Biochemist: The target is Sperm flagellar protein 1-like, from the obscura group: MSRLTKLNDMEHLMLNHWLDTHDIKLDHHTRNQFRDALAIARVFEKIHPEVVDLHSYIPRTSVAMMIENWKIFNIRVLTKLNICISQTDMERLAVGAEGAIESLLYDLMVADYSLMMRFDSDKSFNHFDNVD

The starting binder is an antibody Fv: VH: QVQLVQSGAEVKKPGASVKVSCKAFGYTFTDYGMHWVRQAPGQGLEWVGWIVPSNALTRYAQKFQGRVTMTRDTSISTAYMELSRLRSDDTAVYYCARWVFTDIGPFLDYWGQGTMVTVSS VL: DIQMTQSPSSVSASVGDRVTIACQASQSIFSNVNWYQQRPGKAPQLLIYKASNLHSGVPSRFSGSGSGTDFTLTINSLQPEDFATYYCQQTINFRPTFGGGTKLEIK

Modelled complex:
């Protein structure tokens, strides 16, 4: 079952703001790069180097091998963020299906705030009241 | 044409809760966000939180986490802010403000008239 | 959270003067600052977004500048209706904070 859903206009604009503040380019020139999970891994590693190990990835050019990189990213990064993508989602990402990468990046944006909140509240006995 | 109309002034005792409403007119409610900002008498502006009406995603300022709940009813284009366990230092005017994103950046373009909440023992 | 420090806390000026209000962020926010005007007894109104962009309907005597940590709002040829309090707001993240405000008093 697919977990990646198309963003509405407000969500797209929120995402574009977050991408801009991290100097991440997602346009018609760069979108094809994001079919391979290594491109996302590089982006998220710049923001949260503690979550991403780039040594796990080999650059891929075929859809089948891009899906293997998405499996690695799902297991090693997304699980730490309580995000799970399906086989169908990984296939959609690897073929560059419309809206798939934007939806995943939006979930990563939401997770970025959750990581920052957990770090801030790691000062003994603070508890997140977080229903994101 | 765009207008945010808030519920009327409230007087509460410490320990009570208050729920302020903000009804949107003149635009598609679910196309924009909504912030809540308060201002104690003679003081500056303080961000309380925001809601995205289309999916109910919320964020609250740290000092209000656990005491504030922001909701909406999209069928009547209305946002709500509920603040519980009220204290005298919660006495303030509470504003709703429409959150707009553009390709240049976000801002709060239209504000409600404000709702005075007075907490006194 | 990112702290926004405004200076001065108040300023007195005459009609026709040029007034500059400063805002400093506790860390770099690039150009992610907005300016609001609040007249006594009224809700705030947006003046400037993304450091230097005038909101629709705002008179051209208002301008904003700055990047990084230091920002200014400038009012050229001060008018009587500019008597108000001015707030900066950082918008780099989804947890905005306001400056403490600058009250502009007309001599």
């Amino acid at each position: 079952m697919s977990r990646l859903t198309k963003l509405n206009d407000m969500e797209h604009l929120m995402l574009n703001h977050w991408l801009d503040t991290h100097d991440i380019k997602l346009d018609h020139h760069t979108r094809n790069q994001f079919r391979d999970a290594l491109a996302i891994a590089r982006v998220f590693e710049k923001i949260h180097p503690e979550v991403v190990d780039l040594h796990s990835y080999i650059p891929r050019t075929s859809v089948a091998m891009m899906i293997e990189n998405w499996k690695i990213f799902n297991i090693r990064v997304l699980t730490k963020l309580n995000i799970c993508i399906s086989q169908t989602d990984m296939e959609r990402l690897a073929v560059g299906a419309e809206g798939a990468i934007e939806s995943l990046l939006y979930d990563l944006m939401v997770a970025d705030y959750s990581l920052m909140m957990r770090f801030d509240s790691d000062k003994s006995f603070n508890h997140f009241d977080n229903v994101d | 044409q765009v207008q945010l109309v808030q519920s009327g002034a409230e007087v509460k005792k410490p320990g009570a809760s208050v729920k302020v409403s903000c009804k949107a007119f003149g635009y598609t409610f679910t196309d924009y966000g909504m912030h809540w900002v308060r201002q104690a008498p003679g003081q500056g502006l303080e961000w309380v939180g925001w809601i995205v009406p289309s999916n109910a995603l919320t964020r609250y300022a740290q000092k209000f986490q656990g005491r504030v709940t922001m909701t909406r009813d999209t069928s009547i284009s209305t946002a709500y802010m509920e603040l519980s366990r009220l204290r005298s230092d919660d006495t303030a005017v509470y504003y709703c403000a429409r959150w707009v994103f553009t390709d240049i950046g976000p801002f709060l373009d239209y504000w409600g008239q404000g709702t005075m909440v007075t907490v006194s023992s | 959270d990112i702290q926004m420090t405004q200076s001065p806390s108040s300023v007195s000026a005459s009609v026709g003067d040029r007034v500059t209000i400063a805002c400093q962020a506790s860390q770099s926010i690039f150009s992610n600052v907005n300016w609001y005007q609040q007249r006594p007894g009224k809700a705030p109104q947006l003046l400037i977004y993304k450091a230097s962009n005038l909101h629709s309907g705002v008179p051209s005597r208002f301008s904003g500048s700055g990047s990084g940590t230091d920002f200014t709002l400038t009012i050229n040829s001060l008018q009587p209706e500019d008597f108000a309090t001015y707030y900066c707001q950082q918008t780099i993240n989804f947890r905005p904070t306001f400056g403490g405000g600058t009250k502009l008093e007309i001599k």

Where do they meet?

Structural biologist: On a mostly helical surface. Heavy-chain Val52, Trp99 and Phe101 and light-chain Phe94 gather around target Met14, while the backbones of light-chain Thr91 and Ile92 hydrogen-bond to target His17. Heavy-chain Ser54 and Asn55 hydrogen-bond to target Asn8 and Glu11, respectively. Numbering runs sequentially along each chain. The structures are computed, not measured, so every effect on binding is a prediction too.

Biochemist: What happens with heavy-chain Phe101Gly and light-chain Asn93Thr?

Structural biologist: The pair is predicted to be harmful. Phe101, in CDR-H3, lies against target Met10, Leu13, Met14 and His17, whereas Asn93 in CDR-L3 only grazes target Tyr113. The variant cannot be placed reliably. Losing the ring is the likelier cause, though neither substitution is tested alone.

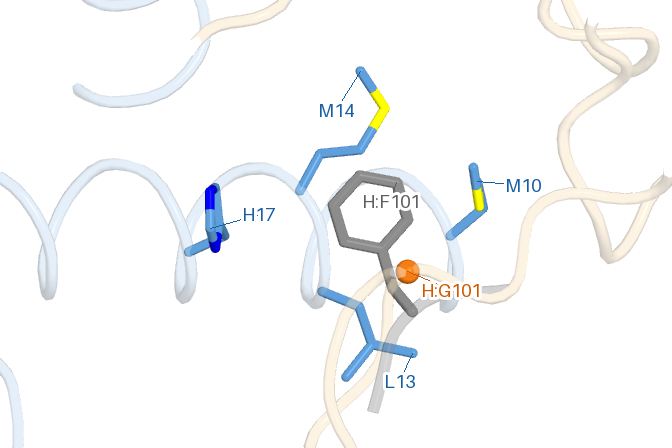
Heavy-chain Phe101Gly overlaid on the starting pose, with the old side chain gray, the new residue orange, and target Met10, Leu13, Met14 and His17 blue. The close-ups each come from a single predicted structure, whose polar contacts are dashed; the description keeps to bonds found in a majority of the models.

Biochemist: And light-chain Phe94Tyr?

Structural biologist: It comes out far behind in the prediction. This CDR-L3 phenylalanine nestles among target Met14, His17, Met109 and Tyr113, and with tyrosine no dependable pose emerges. I infer that the added hydroxyl is hard to accommodate in these largely nonpolar surroundings.

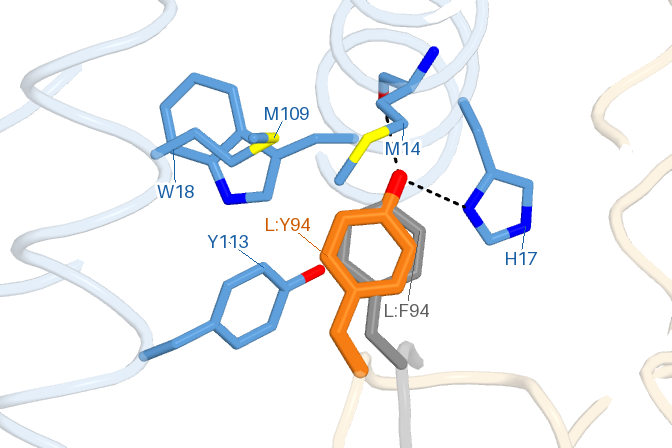
Light-chain Phe94Tyr among target Met14, His17, Trp18, Met109 and Tyr113.

Biochemist: What if heavy-chain Asp31Trp accompanies light-chain Phe94Tyr?

Structural biologist: That is computed to be strongly unfavorable. Asp31 in CDR-H1 only brushes target Met10, and the variant's placement is uncertain. Phe94Tyr alone does comparable damage, so we learn only that tryptophan fails to rescue it. The starting design remains the baseline.

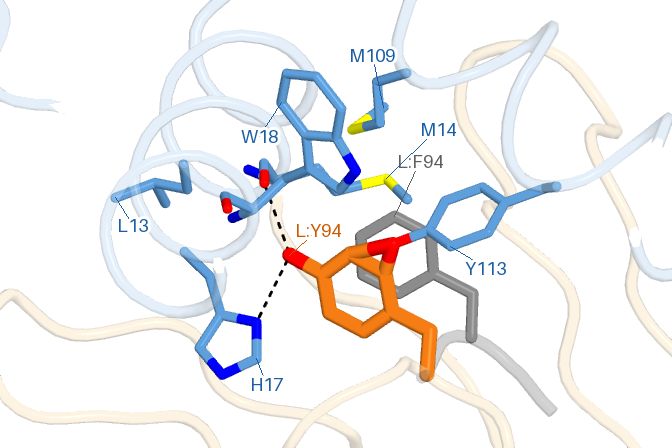
Light-chain Phe94Tyr with target Leu13, Met14, His17, Trp18, Met109 and Tyr113.

Biochemist: How about Asn32Tyr and Ile92His, both light-chain?

Structural biologist: The modelled interface improves, and this becomes the baseline. Asn32 in CDR-L1 hardly reaches target His17 and Thr21; tyrosine rests against both and hydrogen-bonds to target Asp20. In CDR-L3, His92 keeps isoleucine's backbone bond to His17 and its packing against Thr21. The new contacts suggest that tyrosine's reach and hydroxyl help, but this step cannot divide the credit.

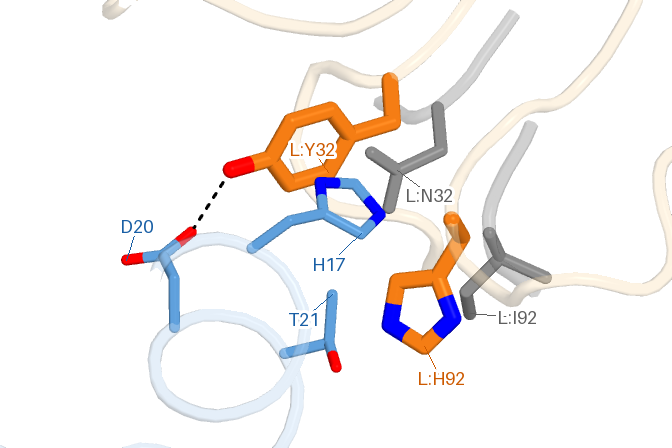
Light-chain Asn32Tyr and Ile92His beside target His17, Asp20 and Thr21.

Biochemist: From there, what do heavy-chain Gly33Arg and light-chain Phe30Trp do?

Structural biologist: They are predicted to be very harmful. Gly33 in CDR-H1 skims target Met10, and Phe30 in CDR-L1 leans on target Thr21. Both residues grow, so crowding is plausible, but without a trustworthy pose I cannot say which is responsible.

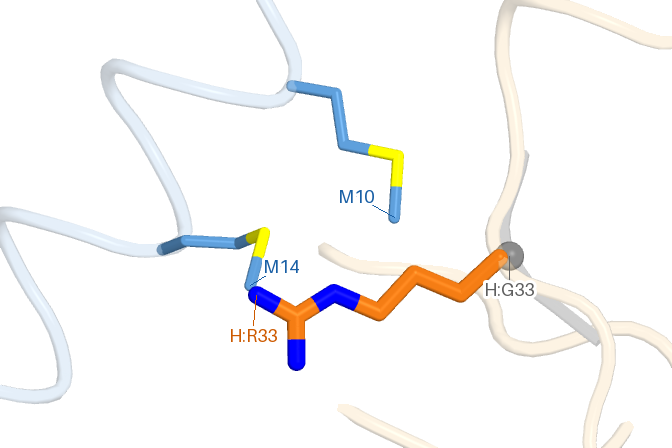
Heavy-chain Gly33Arg overlaid on the baseline pose, near target Met10 and Met14.

Biochemist: And heavy-chain Arg59Thr with light-chain His92Trp?

Structural biologist: That pair comes out behind in the prediction. Arg59 in CDR-H2 lies against target Tyr113, while the shorter threonine holds no lasting contact. Trp92 preserves histidine's contacts with target His17 and Thr21. Elsewhere, heavy-chain Trp50 gains packing against target Met14, but light-chain Tyr32 loses it against Thr21. Either loss could contribute.

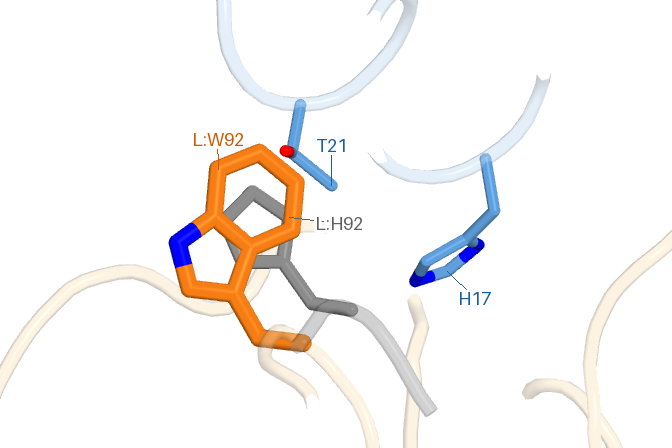
Light-chain His92Trp next to target His17 and Thr21.

Biochemist: How does light-chain Phe94Tyr fare on the current baseline?

Structural biologist: The modelled interface deteriorates sharply. Here phenylalanine contacts target Met14, His17 and Met109. With tyrosine the pose shifts, and the ring meets target His17 and Tyr113, leaving both methionines. That fits the idea that this spot accommodates a hydroxyl poorly.

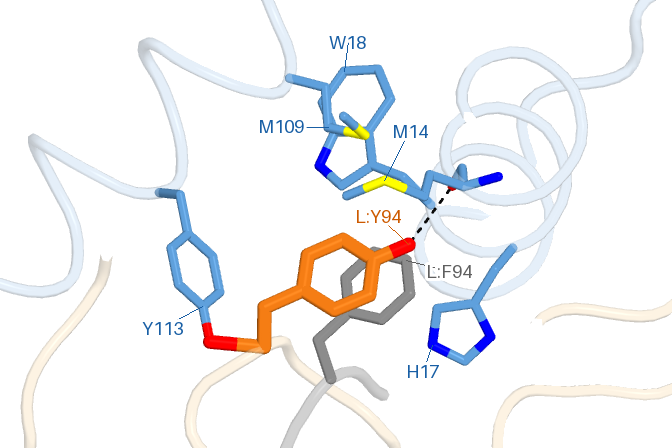
Light-chain Phe94Tyr shown with target Met14, His17, Trp18, Met109 and Tyr113.

Biochemist: What about light-chain Tyr32Gly?

Structural biologist: It is computed to be highly unfavorable. Glycine has no ring to cover target His17 and Thr21 and no hydroxyl for target Asp20, and the variant finds no convincing pose. As a lone substitution, it shows that the baseline's predicted binding depends on this tyrosine, although added loop flexibility may also count.

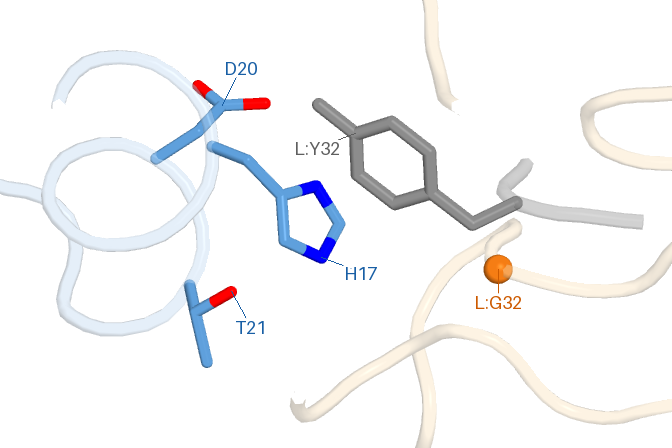
Light-chain Tyr32Gly near target His17, Asp20 and Thr21.

Biochemist: What comes of heavy-chain Asp31Glu and Thr102Ser?

Structural biologist: Together they are predicted to be harmful. Glutamate, like aspartate, only grazes target Met10, and serine in CDR-H3 gives up threonine's faint touch on target Leu13. Such small contact changes do not really explain the result.

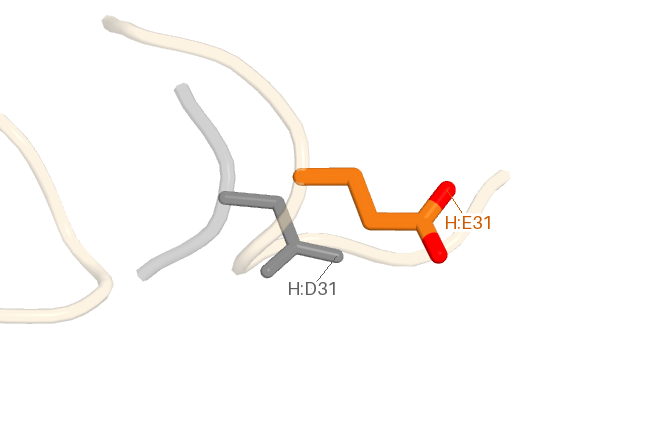
Heavy-chain Asp31Glu, with no target residue close enough to draw.

Biochemist: And light-chain Phe94Trp?

Structural biologist: It falls far behind in the prediction. Tryptophan keeps the contacts with target Met14, His17 and Met109, and even adds packing and a hydrogen bond to target Tyr113. The contacts therefore do not account for the loss. Perhaps the larger ring strains a space suited to phenylalanine; more contacts need not mean a better fit.

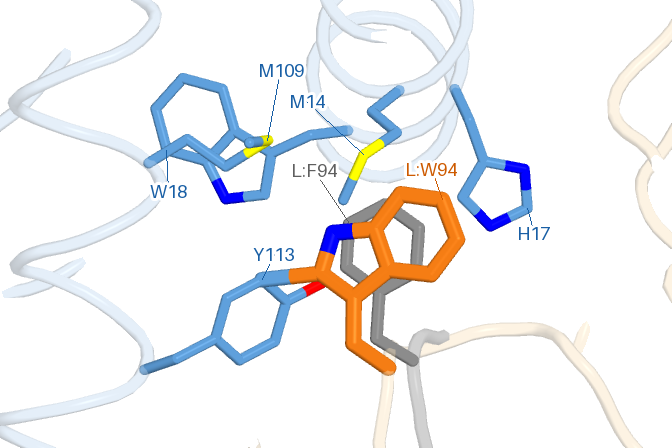
Light-chain Phe94Trp among target Met14, His17, Trp18, Met109 and Tyr113.

Biochemist: What about heavy-chain Thr58Asp with light-chain Thr91Gln?

Structural biologist: This step is predicted to be helpful, and both substitutions join the baseline. Position 58 in CDR-H2 has no persistent target contact before or after, and Gln91 in CDR-L3 retains the backbone bond to target His17. Heavy-chain Trp50 now settles against target Met14. The benefit may be indirect, through loop positioning, and cannot be assigned to either substitution.

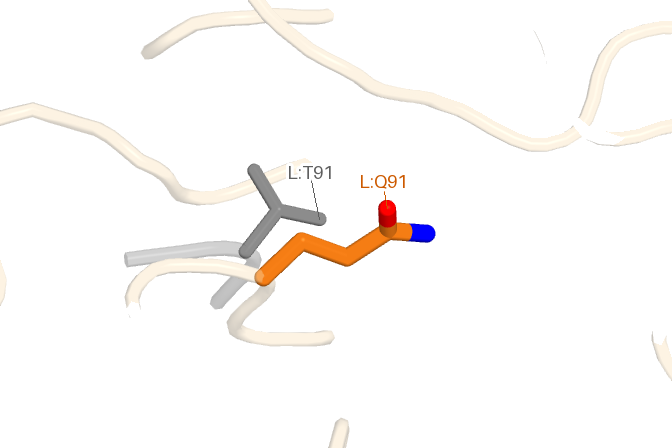
Light-chain Thr91Gln, with no target residue near enough to be shown.

Biochemist: How do heavy-chain Trp99Tyr and light-chain Phe94Leu fare?

Structural biologist: They are computed to be strongly unfavorable. Trp99 in CDR-H3 covers target Met10 and Met14, and Phe94 meets target Met14, His17, Met109 and Tyr113. No reliable arrangement appears for the variant. Shrinking both side chains may leave Met14 poorly enclosed, though their separate effects are unresolved.

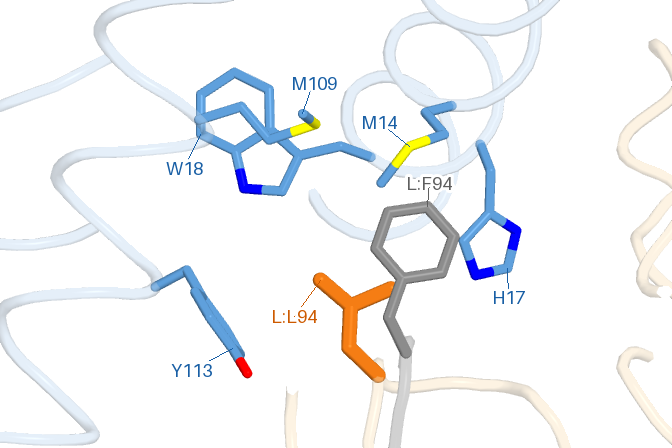
Light-chain Phe94Leu with target Met14, His17, Trp18, Met109 and Tyr113.

Biochemist: And heavy-chain Arg59Glu?

Structural biologist: The modelled interface deteriorates badly. Arginine's packing against target Tyr113 gives way to glutamate's against target Met117, and heavy-chain Trp99 loses touch with target Met10. Arginine's long, flat-ended side chain suits an aromatic face, so its shape, its positive charge or both may matter. The earlier threonine variant is consistent with that.

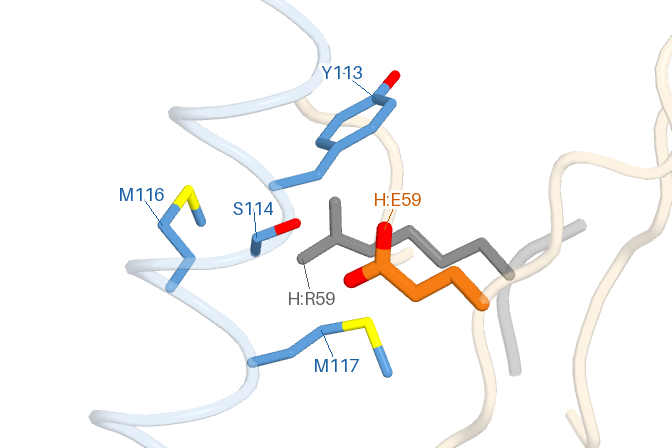
Heavy-chain Arg59Glu near target Tyr113, Ser114, Met116 and Met117.

Biochemist: What does light-chain Phe30Lys do?

Structural biologist: It comes out ahead in the prediction and is carried forward. Where phenylalanine rests on target Thr21, lysine forms salt bridges with target Asp20 and Asp23 and hydrogen-bonds to the Asp20 backbone. A flexible, positive side chain seems to suit this acidic patch better than a ring. Meanwhile, light-chain Phe94 trades target Tyr113 for Trp18, and heavy-chain Trp99 loses target Met10, so that contact appears dispensable.

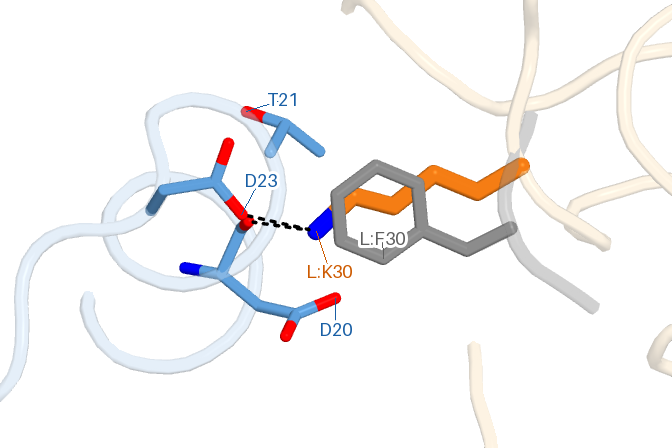
Light-chain Phe30Lys beside target Asp20, Thr21 and Asp23.

Biochemist: And heavy-chain Val52Gln with light-chain Asn93Ile?

Structural biologist: The combination is predicted to be very harmful. Val52 in CDR-H2 touches target Met10 and Met14; glutamine keeps Met10 and hydrogen-bonds to target Tyr106 but leaves Met14. Ile93 just brushes target Met116, where asparagine has no stable contact. Heavy-chain Arg59 gains target Ser114 and light-chain Phe94 regains target Tyr113, yet heavy-chain Ser54 and Asn55 lose their hydrogen bonds to target Asn8, Glu11 and Tyr106. I suspect a disturbed CDR-H2, without excluding a cost from isoleucine.

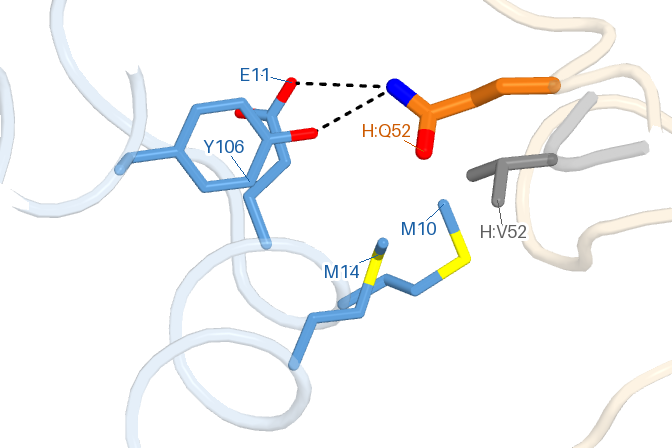
Heavy-chain Val52Gln with target Met10, Glu11, Met14 and Tyr106.

Biochemist: What happens with heavy-chain Trp99Val?

Structural biologist: It is computed to be highly unfavorable. Tryptophan presses against target Met14, whereas valine makes no consistent contact. Heavy-chain Trp50 also loses Met14, and heavy-chain Ser54 and Asn55 lose their bonds to target Asn8 and Tyr106, although light-chain Phe94 recovers target Tyr113. Valine is hydrophobic too, so the large ring probably matters, perhaps also by bracing CDR-H2.

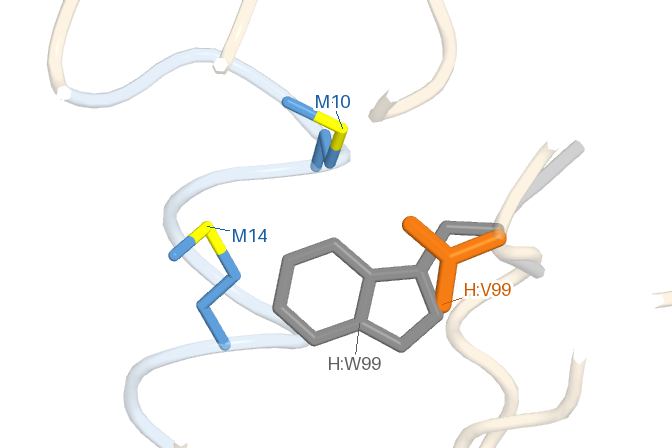
Heavy-chain Trp99Val near target Met10 and Met14.

Biochemist: And heavy-chain Trp50Tyr with heavy-chain Arg59Leu?

Structural biologist: They come out behind in the prediction. In CDR-H2, Tyr50 scarcely reaches target Met14, which tryptophan lies against. Leu59 keeps target Tyr113 but lacks arginine's hydrogen bond to the backbone of target Val110. Light-chain Asn93 and Phe94 pick up contacts with Tyr113, while Phe94 loses target Trp18. Either substitution could carry the cost.

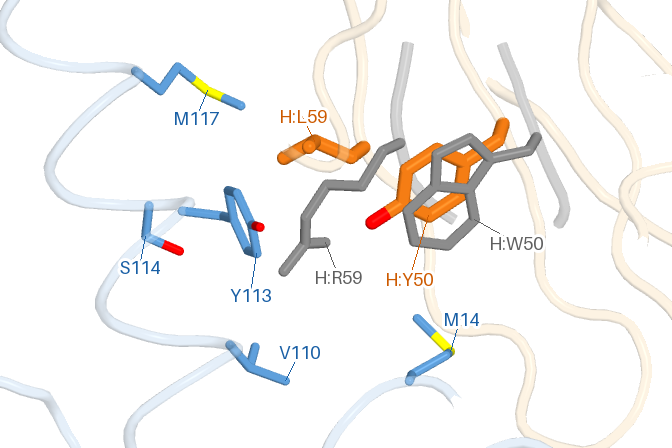
Heavy-chain Trp50Tyr and Arg59Leu with target Met14, Val110, Tyr113, Ser114 and Met117.

Biochemist: Which design ranks highest overall?

Structural biologist: The one carrying heavy-chain Thr58Asp and light-chain Phe30Lys, Asn32Tyr, Thr91Gln and Ile92His. Its interface is confidently modelled, and it comes out far ahead of the start in the prediction: VH: QVQLVQSGAEVKKPGASVKVSCKAFGYTFTDYGMHWVRQAPGQGLEWVGWIVPSNALDRYAQKFQGRVTMTRDTSISTAYMELSRLRSDDTAVYYCARWVFTDIGPFLDYWGQGTMVTVSS VL: DIQMTQSPSSVSASVGDRVTIACQASQSIKSYVNWYQQRPGKAPQLLIYKASNLHSGVPSRFSGSGSGTDFTLTINSLQPEDFATYYCQQQHNFRPTFGGGTKLEIK

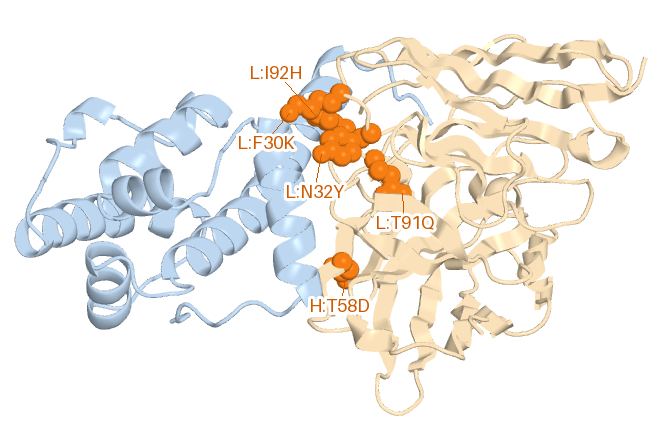
The whole final complex, with the target pale blue, the binder pale orange and the side chains that differ from the start as orange spheres.

Biochemist: So what does this target want from a binder?

Structural biologist: The predictions favor a closely fitted, largely aromatic core around target Met14 and His17: heavy-chain Trp50, Val52, Trp99 and Phe101, with light-chain Phe94. Single substitutions support Trp99 and Phe94; the case for the others rests on contacts and paired changes.

Around that core, they favor light-chain Tyr32, which combines packing with a hydrogen bond, light-chain Lys30 facing target Asp20 and Asp23, and heavy-chain Arg59 against target Tyr113. The top design also preserves the hydrogen bonds from heavy-chain Ser54 and Asn55, and those from the backbone of light-chain positions 91 and 92 to target His17.

They disfavor tyrosine or tryptophan at light-chain 94, a small residue at light-chain 32 or heavy-chain 99, and glutamate at heavy-chain 59. In these models, an extra hydrogen bond is no reason to disturb the fit around target Met14.